The target was RNA exonuclease 4 from Protostomia, or possibly one domain of it. Its site consisted of several strands with neighbouring helices and loops.

Target sequence: MHARKQTHTYTHTCIHTNKHTHAHRITKVLGMDCEMVGVGRHGADSILARVSLVNQYGQCIYDKFVKPTERVTDYRTNVSGVRPCHLEKGSDFKQVQREVYDLIKDKILVGHAIEHDLKVLFLDHPRKMIRDTSRFKPFRAVTGGG

Starting minibinder, 63 residues: MSSSFSEFSVEKAKETIKIYKARKKDLEENGNDEEDEEIIEELEDAIFALKIWISIMEYRLKN

Computed backbone of the complex, before any changes:
Amino acid sequence: MHARKQTHTYTHTCIHTNKHTHAHRITKVLGMDCEMVGVGRHGADSILARVSLVNQYGQCIYDKFVKPTERVTDYRTNVSGVRPCHLEKGSDFKQVQREVYDLIKDKILVGHAIEHDLKVLFLDHPRKMIRDTSRFKPFRAVTGGG
Amino acid sequence: MSSSFSEFSVEKAKETIKIYKARKKDLEENGNDEEDEEIIEELEDAIFALKIWISIMEYRLKN
Repeated sequence: MHARKQTHTYTHTCIHTNKHTHAHRITKVLGMDCEMVGVGRHGADSILARVSLVNQYGQCIYDKFVKPTERVTDYRTNVSGVRPCHLEKGSDFKQVQREVYDLIKDKILVGHAIEHDLKVLFLDHPRKMIRDTSRFKPFRAVTGGG
Repeated sequence: MSSSFSEFSVEKAKETIKIYKARKKDLEENGNDEEDEEIIEELEDAIFALKIWISIMEYRLKN
């Protein structure tokens, strides 16, 4: 009788495949979310580690891990889900930046606190084309409170 | 922190959708001018965006 393969659970977690798919339609409205890892002393600074895009039907059209441009000092795995093996197989940052730019150009872009996502991508997007769920009225804290 | 809402933002988004749908319905029944039509469109856009954001959170939970 063979022991059950406990290590396969961890192996499957690391096998998440980068995606830039033609199987699903690129719609006029896209959802975007980024994961970040810590760099610098004590992991205080953030750099891009993963970008995911879904179309208006919630179907994945893009999902890539990004090879870090700086030494990672905190993978933040409990929150980010990012592990070292994901980044070893990560795509080049400039390639990801170009691919994401081409996908989101002229699209309505949906996200939560999406300014931070755009910052680590070093991309800009027209404000009229952004829908930030952190800024809808029921979600906003009183401004000026900090 | 006193965060009992590990999925607070998703649950809050669903609640907000309900609130926005109710406001939209009220304006459709009782509103009559161009400002009301603009508000209805803004509510539709916000509801649509919230649904998409929930979708990407659900995608991340699976992947």

All structures and binding effects were computed rather than measured. The binder laid its second helix across the site, and each round mutated the best design so far, called the parent.

Round 1 made p.Met1Lys + p.Glu35Lys at two binder positions without steady target contacts. Given these mutations, the binder was predicted to bind better, and it became the parent. Neither lysine formed a lasting contact, so the interface offered no explanation.

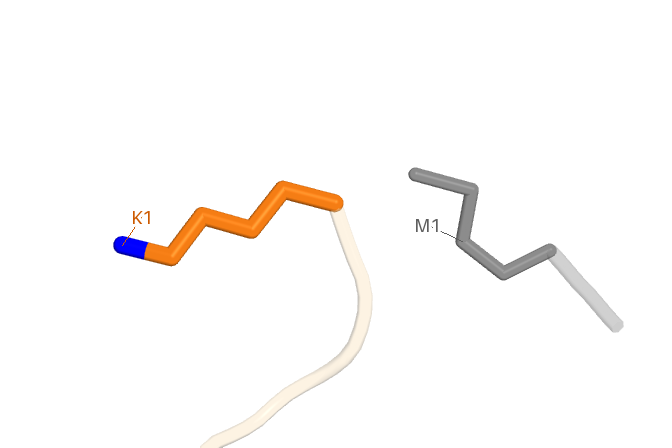
The p.Met1Lys site, with old side chain gray, new orange, and no target residue (otherwise blue) near enough to draw. These views use one predicted model apiece and draw its polar contacts as dashes; the text counts only contacts that most of the models share.

In round 2, p.Leu50Pro + p.Asn63Phe replaced a leucine lying against target Thr133 and Phe136 and an asparagine whose backbone hydrogen-bonded to target Arg50. Predicted binding was greatly diminished, and the parent stayed. Proline kept both contacts but probably distorted the helix, while phenylalanine lost the hydrogen bond and only grazed target His16 and Arg50.

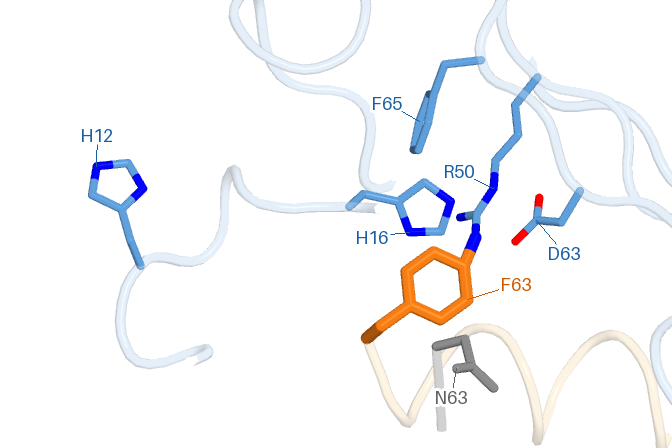
Mutation p.Asn63Phe near target His16 and Arg50.

Round 3 tested p.Tyr20Leu + p.Ile56Ala. The tyrosine had touched target Phe139 and hydrogen-bonded to the Lys137 backbone; the isoleucine had covered target Met32, Asp33, Ser52 and Val54. Against the parent, the variant ranked far lower for predicted binding and was dropped. Leucine made no steady contact and alanine reached only Val54, so either loss could have been responsible.

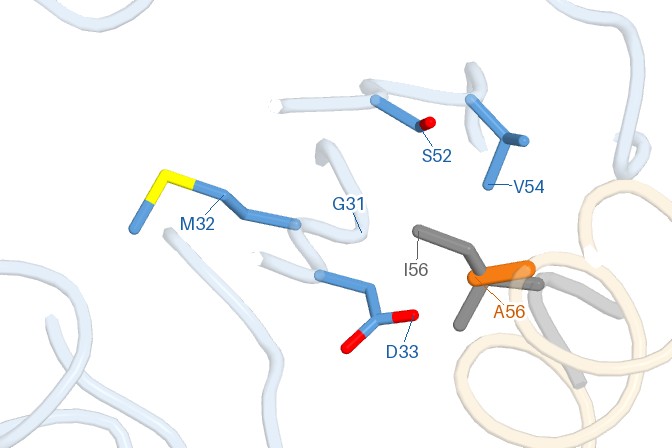
Mutation p.Ile56Ala with target Met32, Asp33, Ser52 and Val54.

Round 4 paired p.Ile19Ser + p.Tyr59Phe. The isoleucine had met target Phe139, and the tyrosine had rested on target Cys60 and Asp63, hydrogen-bonding to the latter. Introducing the pair decreased computed affinity, so it was discarded. Serine lost the Phe139 contact, while phenylalanine kept its packing without the hydrogen bond, suggesting a role for the hydroxyl.

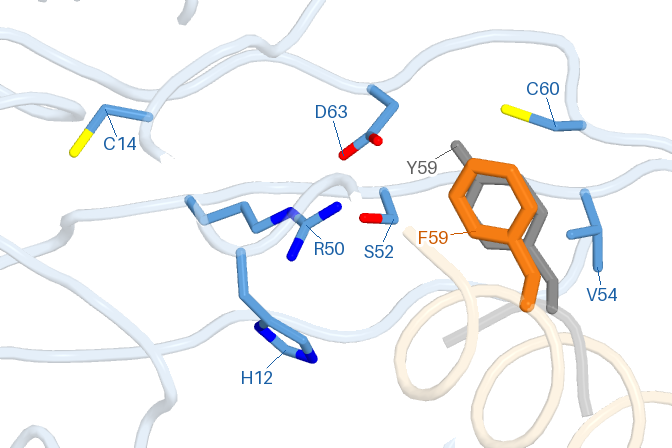
Mutation p.Tyr59Phe beside target Cys60 and Asp63.

In round 5, p.Ala49Trp + p.Ile56Ser altered an alanine facing target Val110 and Phe136 and the isoleucine spanning target Met32, Asp33, Ser52 and Val54. Predicted affinity went sharply down, and the parent remained. Tryptophan additionally reached target Val29, Ile108 and Arg131, but serine merely brushed the strands. Crowding at binder position 49 or lost nonpolar packing at 56 could explain the fall.

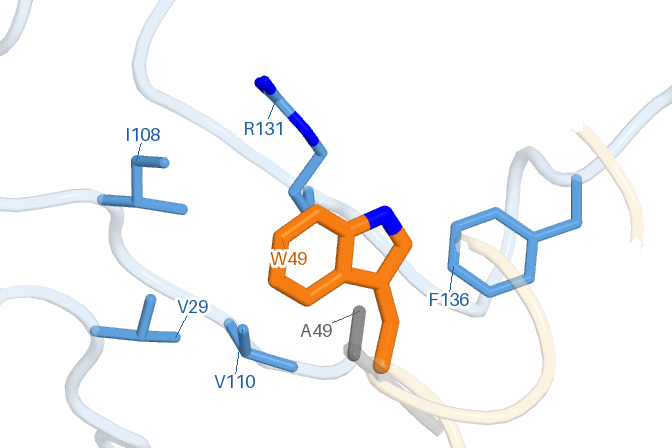
Mutation p.Ala49Trp among target Val29, Ile108, Val110, Arg131 and Phe136.

Round 6 made p.Arg23Phe + p.Ile52Ala, where arginine had touched target Phe139 and isoleucine target Val29, Gln56 and Val110. Predicted binding was far worse, and neither mutation was kept. Phenylalanine found no stable partner, and alanine retained only Val110, probably being too short to fill the space.

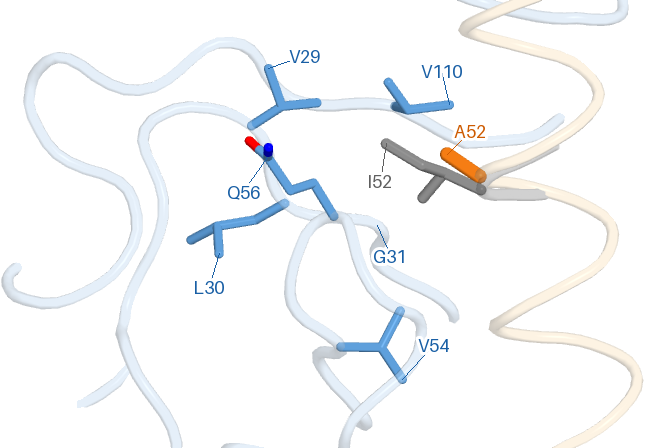
Mutation p.Ile52Ala with target Val29, Gln56 and Val110.

Round 7 tested p.Ala13Ser + p.Arg60Leu. The alanine had no steady contact; the arginine formed salt bridges with target Asp33 and Glu35 and a hydrogen bond to the Ser80 backbone, while lying close to target Arg50. With this pair, the binder was expected to bind better and became the parent. Serine remained off the target, and leucine packed against Asp33. Relief of repulsion between the two arginines may have outweighed the lost polar bonds, although the leucine was not tested alone.

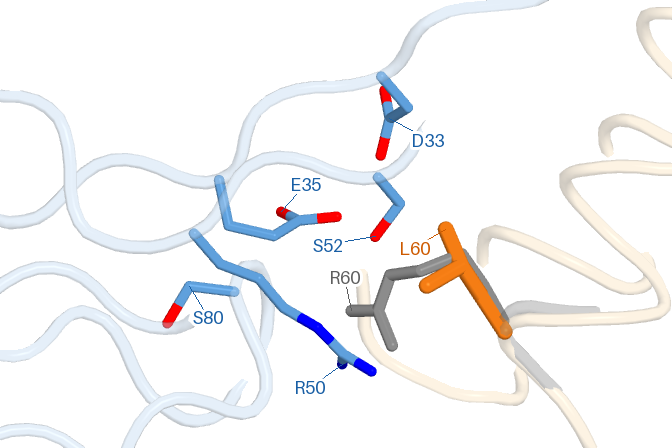
Mutation p.Arg60Leu near target Asp33, Glu35 and Arg50.

In round 8, p.Ala49Asp + p.Asn63Tyr changed the alanine against target Val110, Arg131 and Phe136 and the asparagine bonded to target Arg50. Modelled binding was diminished, and the mutant was set aside. Aspartate gained a salt bridge to Arg131, perhaps too little to repay placing a charge among nonpolar groups. Tyrosine lost the backbone hydrogen bond.

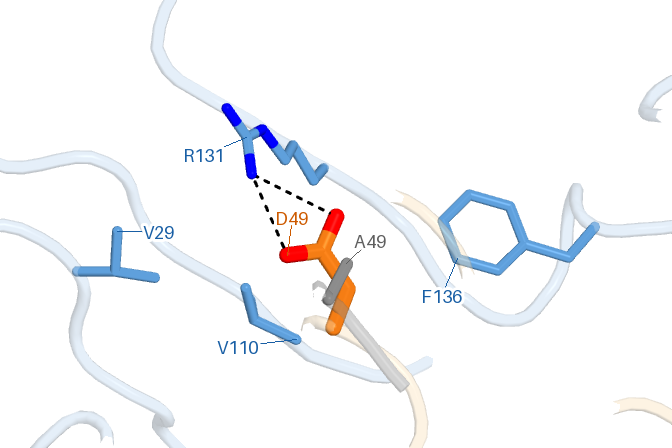
Mutation p.Ala49Asp with target Val110, Arg131 and Phe136.

Round 9 paired p.Lys1His + p.Ile52Ser. In this parent, the lysine had a salt bridge to target Asp33 and backbone bonds to Glu35 and Ser80; the isoleucine still met target Val29, Gln56 and Val110. The variant ranked far below the parent in predicted binding and was dropped. Histidine exchanged the salt bridge for a hydrogen bond. Serine kept only Val110, as alanine had, again suggesting a need for nonpolar bulk.

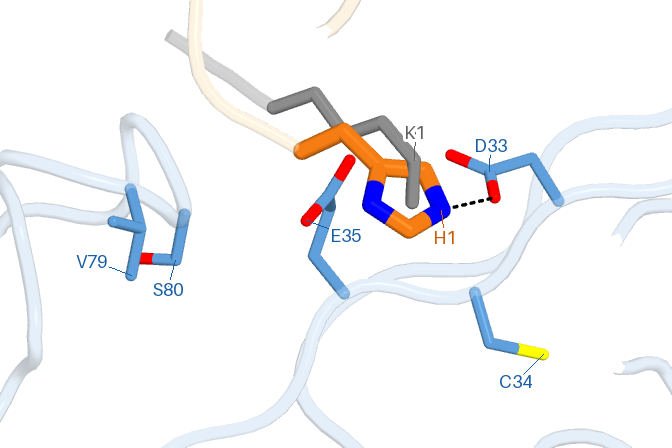
Mutation p.Lys1His near target Asp33, Glu35, Val79 and Ser80.

Round 10 made p.Phe5Leu + p.Ala46His, of which only the alanine had a steady partner, target Phe136. Introducing both left computed affinity about unchanged, and the parent stayed. Leucine skimmed target Val79 and histidine still met Phe136, implying spare room around binder position 46.

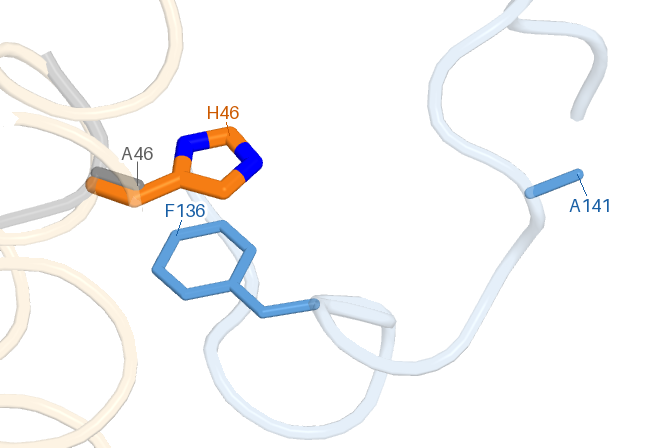
Mutation p.Ala46His beside target Phe136 and Ala141.

In round 11, p.Phe5Met + p.Ile52Thr replaced the same unengaged phenylalanine and the isoleucine on target Val29, Gln56 and Val110. Predicted affinity went down, so the pair was discarded. Methionine made no lasting contact, and threonine held only Val110. Though branched like isoleucine, it was probably too small and polar.

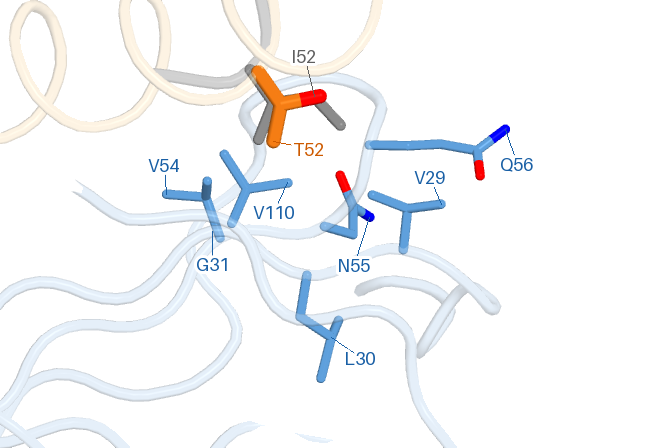
Mutation p.Ile52Thr with target Val29, Gln56 and Val110.

Round 12 tested p.Ala49Ser + p.Tyr59Gln. The alanine had contacted target Val110, Arg131 and Phe136, and the tyrosine target Cys60 and Asp63. Binding was computed to be far worse, leaving the parent in place. Serine lost Arg131, and glutamine lost Asp63 along with the hydrogen bond. Both plausibly offered poorer packing surfaces.

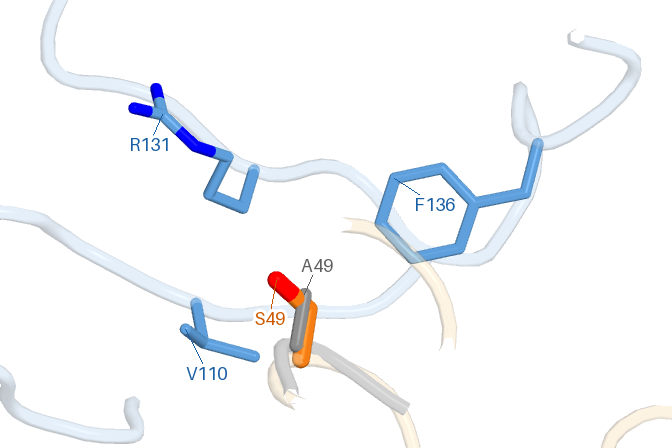
Mutation p.Ala49Ser among target Val110, Arg131 and Phe136.

Round 13 paired p.Ser55Leu + p.Ile56Leu. The serine had scarcely reached target Gly58, while the isoleucine covered target Met32, Asp33, Ser52 and Val54. Given both leucines, the binder was predicted to bind better and became the parent. Binder Leu55 lay against target Tyr57 and Gly58, and Leu56 traded target Ser52 for Gly31. Together they probably broadened the nonpolar face, though their contributions could not be separated.

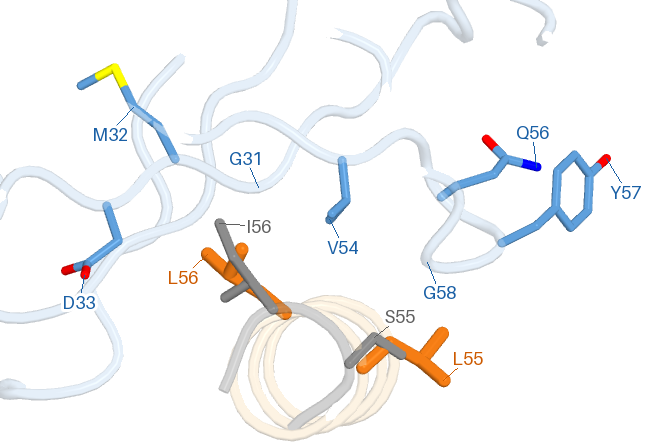
Mutations p.Ser55Leu + p.Ile56Leu with target Gly31, Met32, Val54, Tyr57 and Gly58.

In round 14, p.Tyr20Phe + p.Asp33Ser changed a tyrosine on target Phe136 and Ala141 and a binder loop aspartate without steady contacts. Predicted binding was roughly preserved, and the parent was retained. Phenylalanine kept Phe136 and serine stayed unengaged, suggesting that this tyrosine's hydroxyl was dispensable.

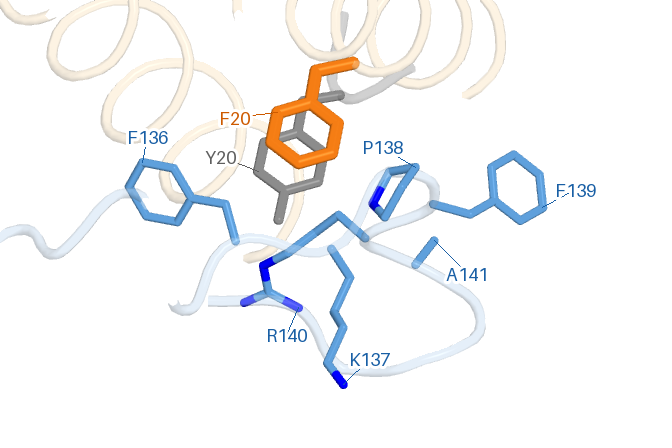
Mutation p.Tyr20Phe near target Phe136 and Ala141.

Round 15 made p.Asp45Glu + p.Leu56Phe. The aspartate had formed a salt bridge with target Arg131, and the leucine had covered target Gly31, Met32, Asp33 and Val54. Compared with the parent, the variant ranked lower for predicted binding and was dropped. The bridge survived and phenylalanine added target Ser52, while the binder's first two residues lost some packing. The rigid ring may have fitted less well despite touching more.

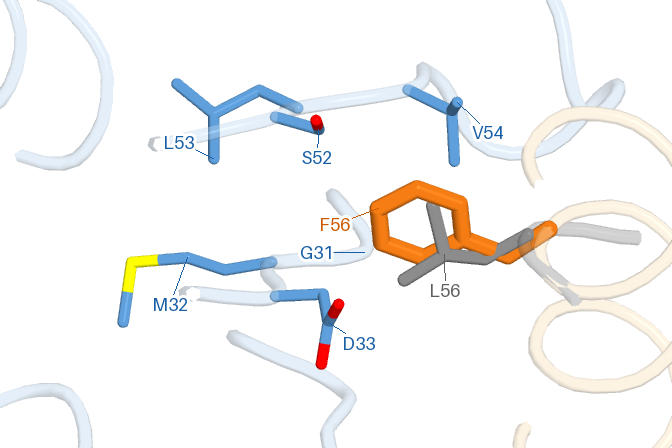
Mutation p.Leu56Phe with target Gly31, Met32, Asp33, Ser52 and Val54.

Round 16 tested p.Phe48Ala + p.Leu60Phe, replacing a ring on target Val29 and Gln56 and a leucine on target Asp33. Introducing them decreased modelled affinity, so neither was kept. Alanine lost both contacts, and the new phenylalanine's added reach to target Arg50 and Ser52 apparently did not compensate.

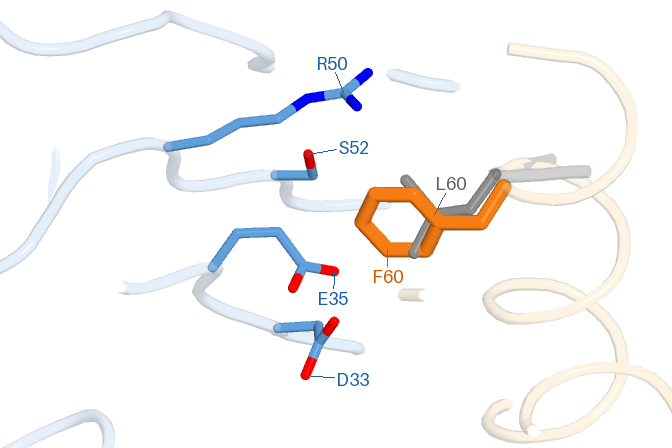
Mutation p.Leu60Phe beside target Asp33, Arg50 and Ser52.

In round 17, p.Asp26Tyr + p.Ile39Leu altered one residue in each binder helix, neither in steady contact with the target. Predicted affinity was essentially flat, and the parent stayed. The replacements were equally unengaged, consistent with positions outside the interface.

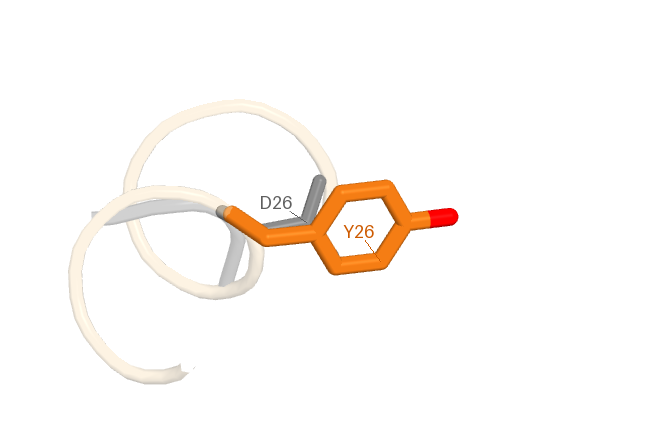
Mutation p.Asp26Tyr, with no target residue close enough to draw.

Round 18 paired p.Ile19Met + p.Asp26Tyr, where only the isoleucine had a partner, target Pro138. The prediction showed no appreciable difference, and the pair was not adopted. Tyrosine again found no contact, while methionine kept Pro138, presumably supplying a similar nonpolar surface.

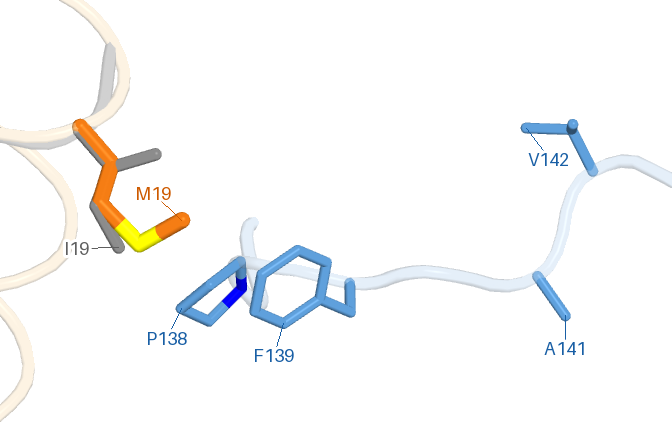
Mutation p.Ile19Met near target Pro138 and Phe139.

Round 19 made p.Ile19Met + p.Arg23Glu. The isoleucine had rested on target Pro138, and the arginine had brushed target Arg140 and Gly144. With these mutations, the binder was expected to bind much as before, so the parent remained. Methionine shifted to target Lys137, with which glutamate formed a salt bridge. Competition from water may have limited that bridge's value.

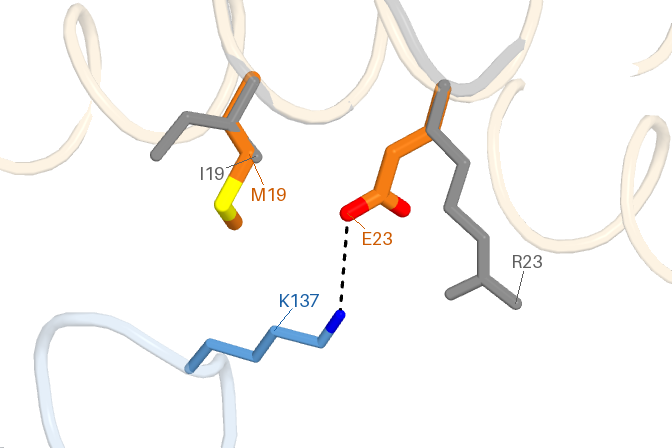
Mutations p.Ile19Met + p.Arg23Glu with target Lys137.

The best design was therefore that of round 13, carrying p.Met1Lys + p.Ala13Ser + p.Glu35Lys + p.Ser55Leu + p.Ile56Leu + p.Arg60Leu. It was predicted to bind far better than the starting binder, with a confidently modelled interface.

Final sequence: KSSSFSEFSVEKSKETIKIYKARKKDLEENGNDEKDEEIIEELEDAIFALKIWILLMEYLLKN

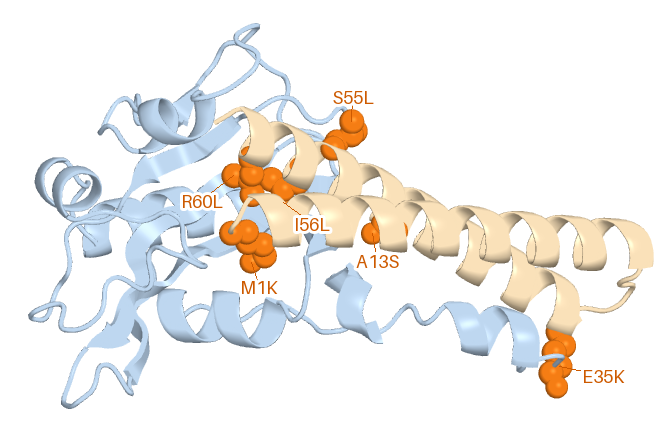
The final complex, with target pale blue, binder pale orange, and side chains differing from the start as orange spheres.

For this target, the predictions favored a helix with a well-fitted, largely nonpolar face, although paired mutations made each preference an inference. Binder Phe48 and Ile52 supplied bulk against target Val29 and Gln56, and leucines at 55, 56 and 60 covered target Tyr57, Val54 and Asp33, respectively. A small alanine at 49 suited target Val110 and Phe136, and tyrosine at 59 offered target Asp63 both a ring and a hydroxyl. Binder Leu50 and the never-mutated Trp53 packed around target Thr133, while binder Lys1, Asp45 and Asn63 made polar links to target Asp33, Arg131 and Arg50.

The predictions disfavored small or polar residues at binder positions 52 and 56, an aromatic ring at 56, bulky or polar replacements at 49, loss of the ring at 48, proline within the helix, and probably a positive charge beside target Arg50. Extra contacts or salt bridges alone did not reliably improve predicted binding.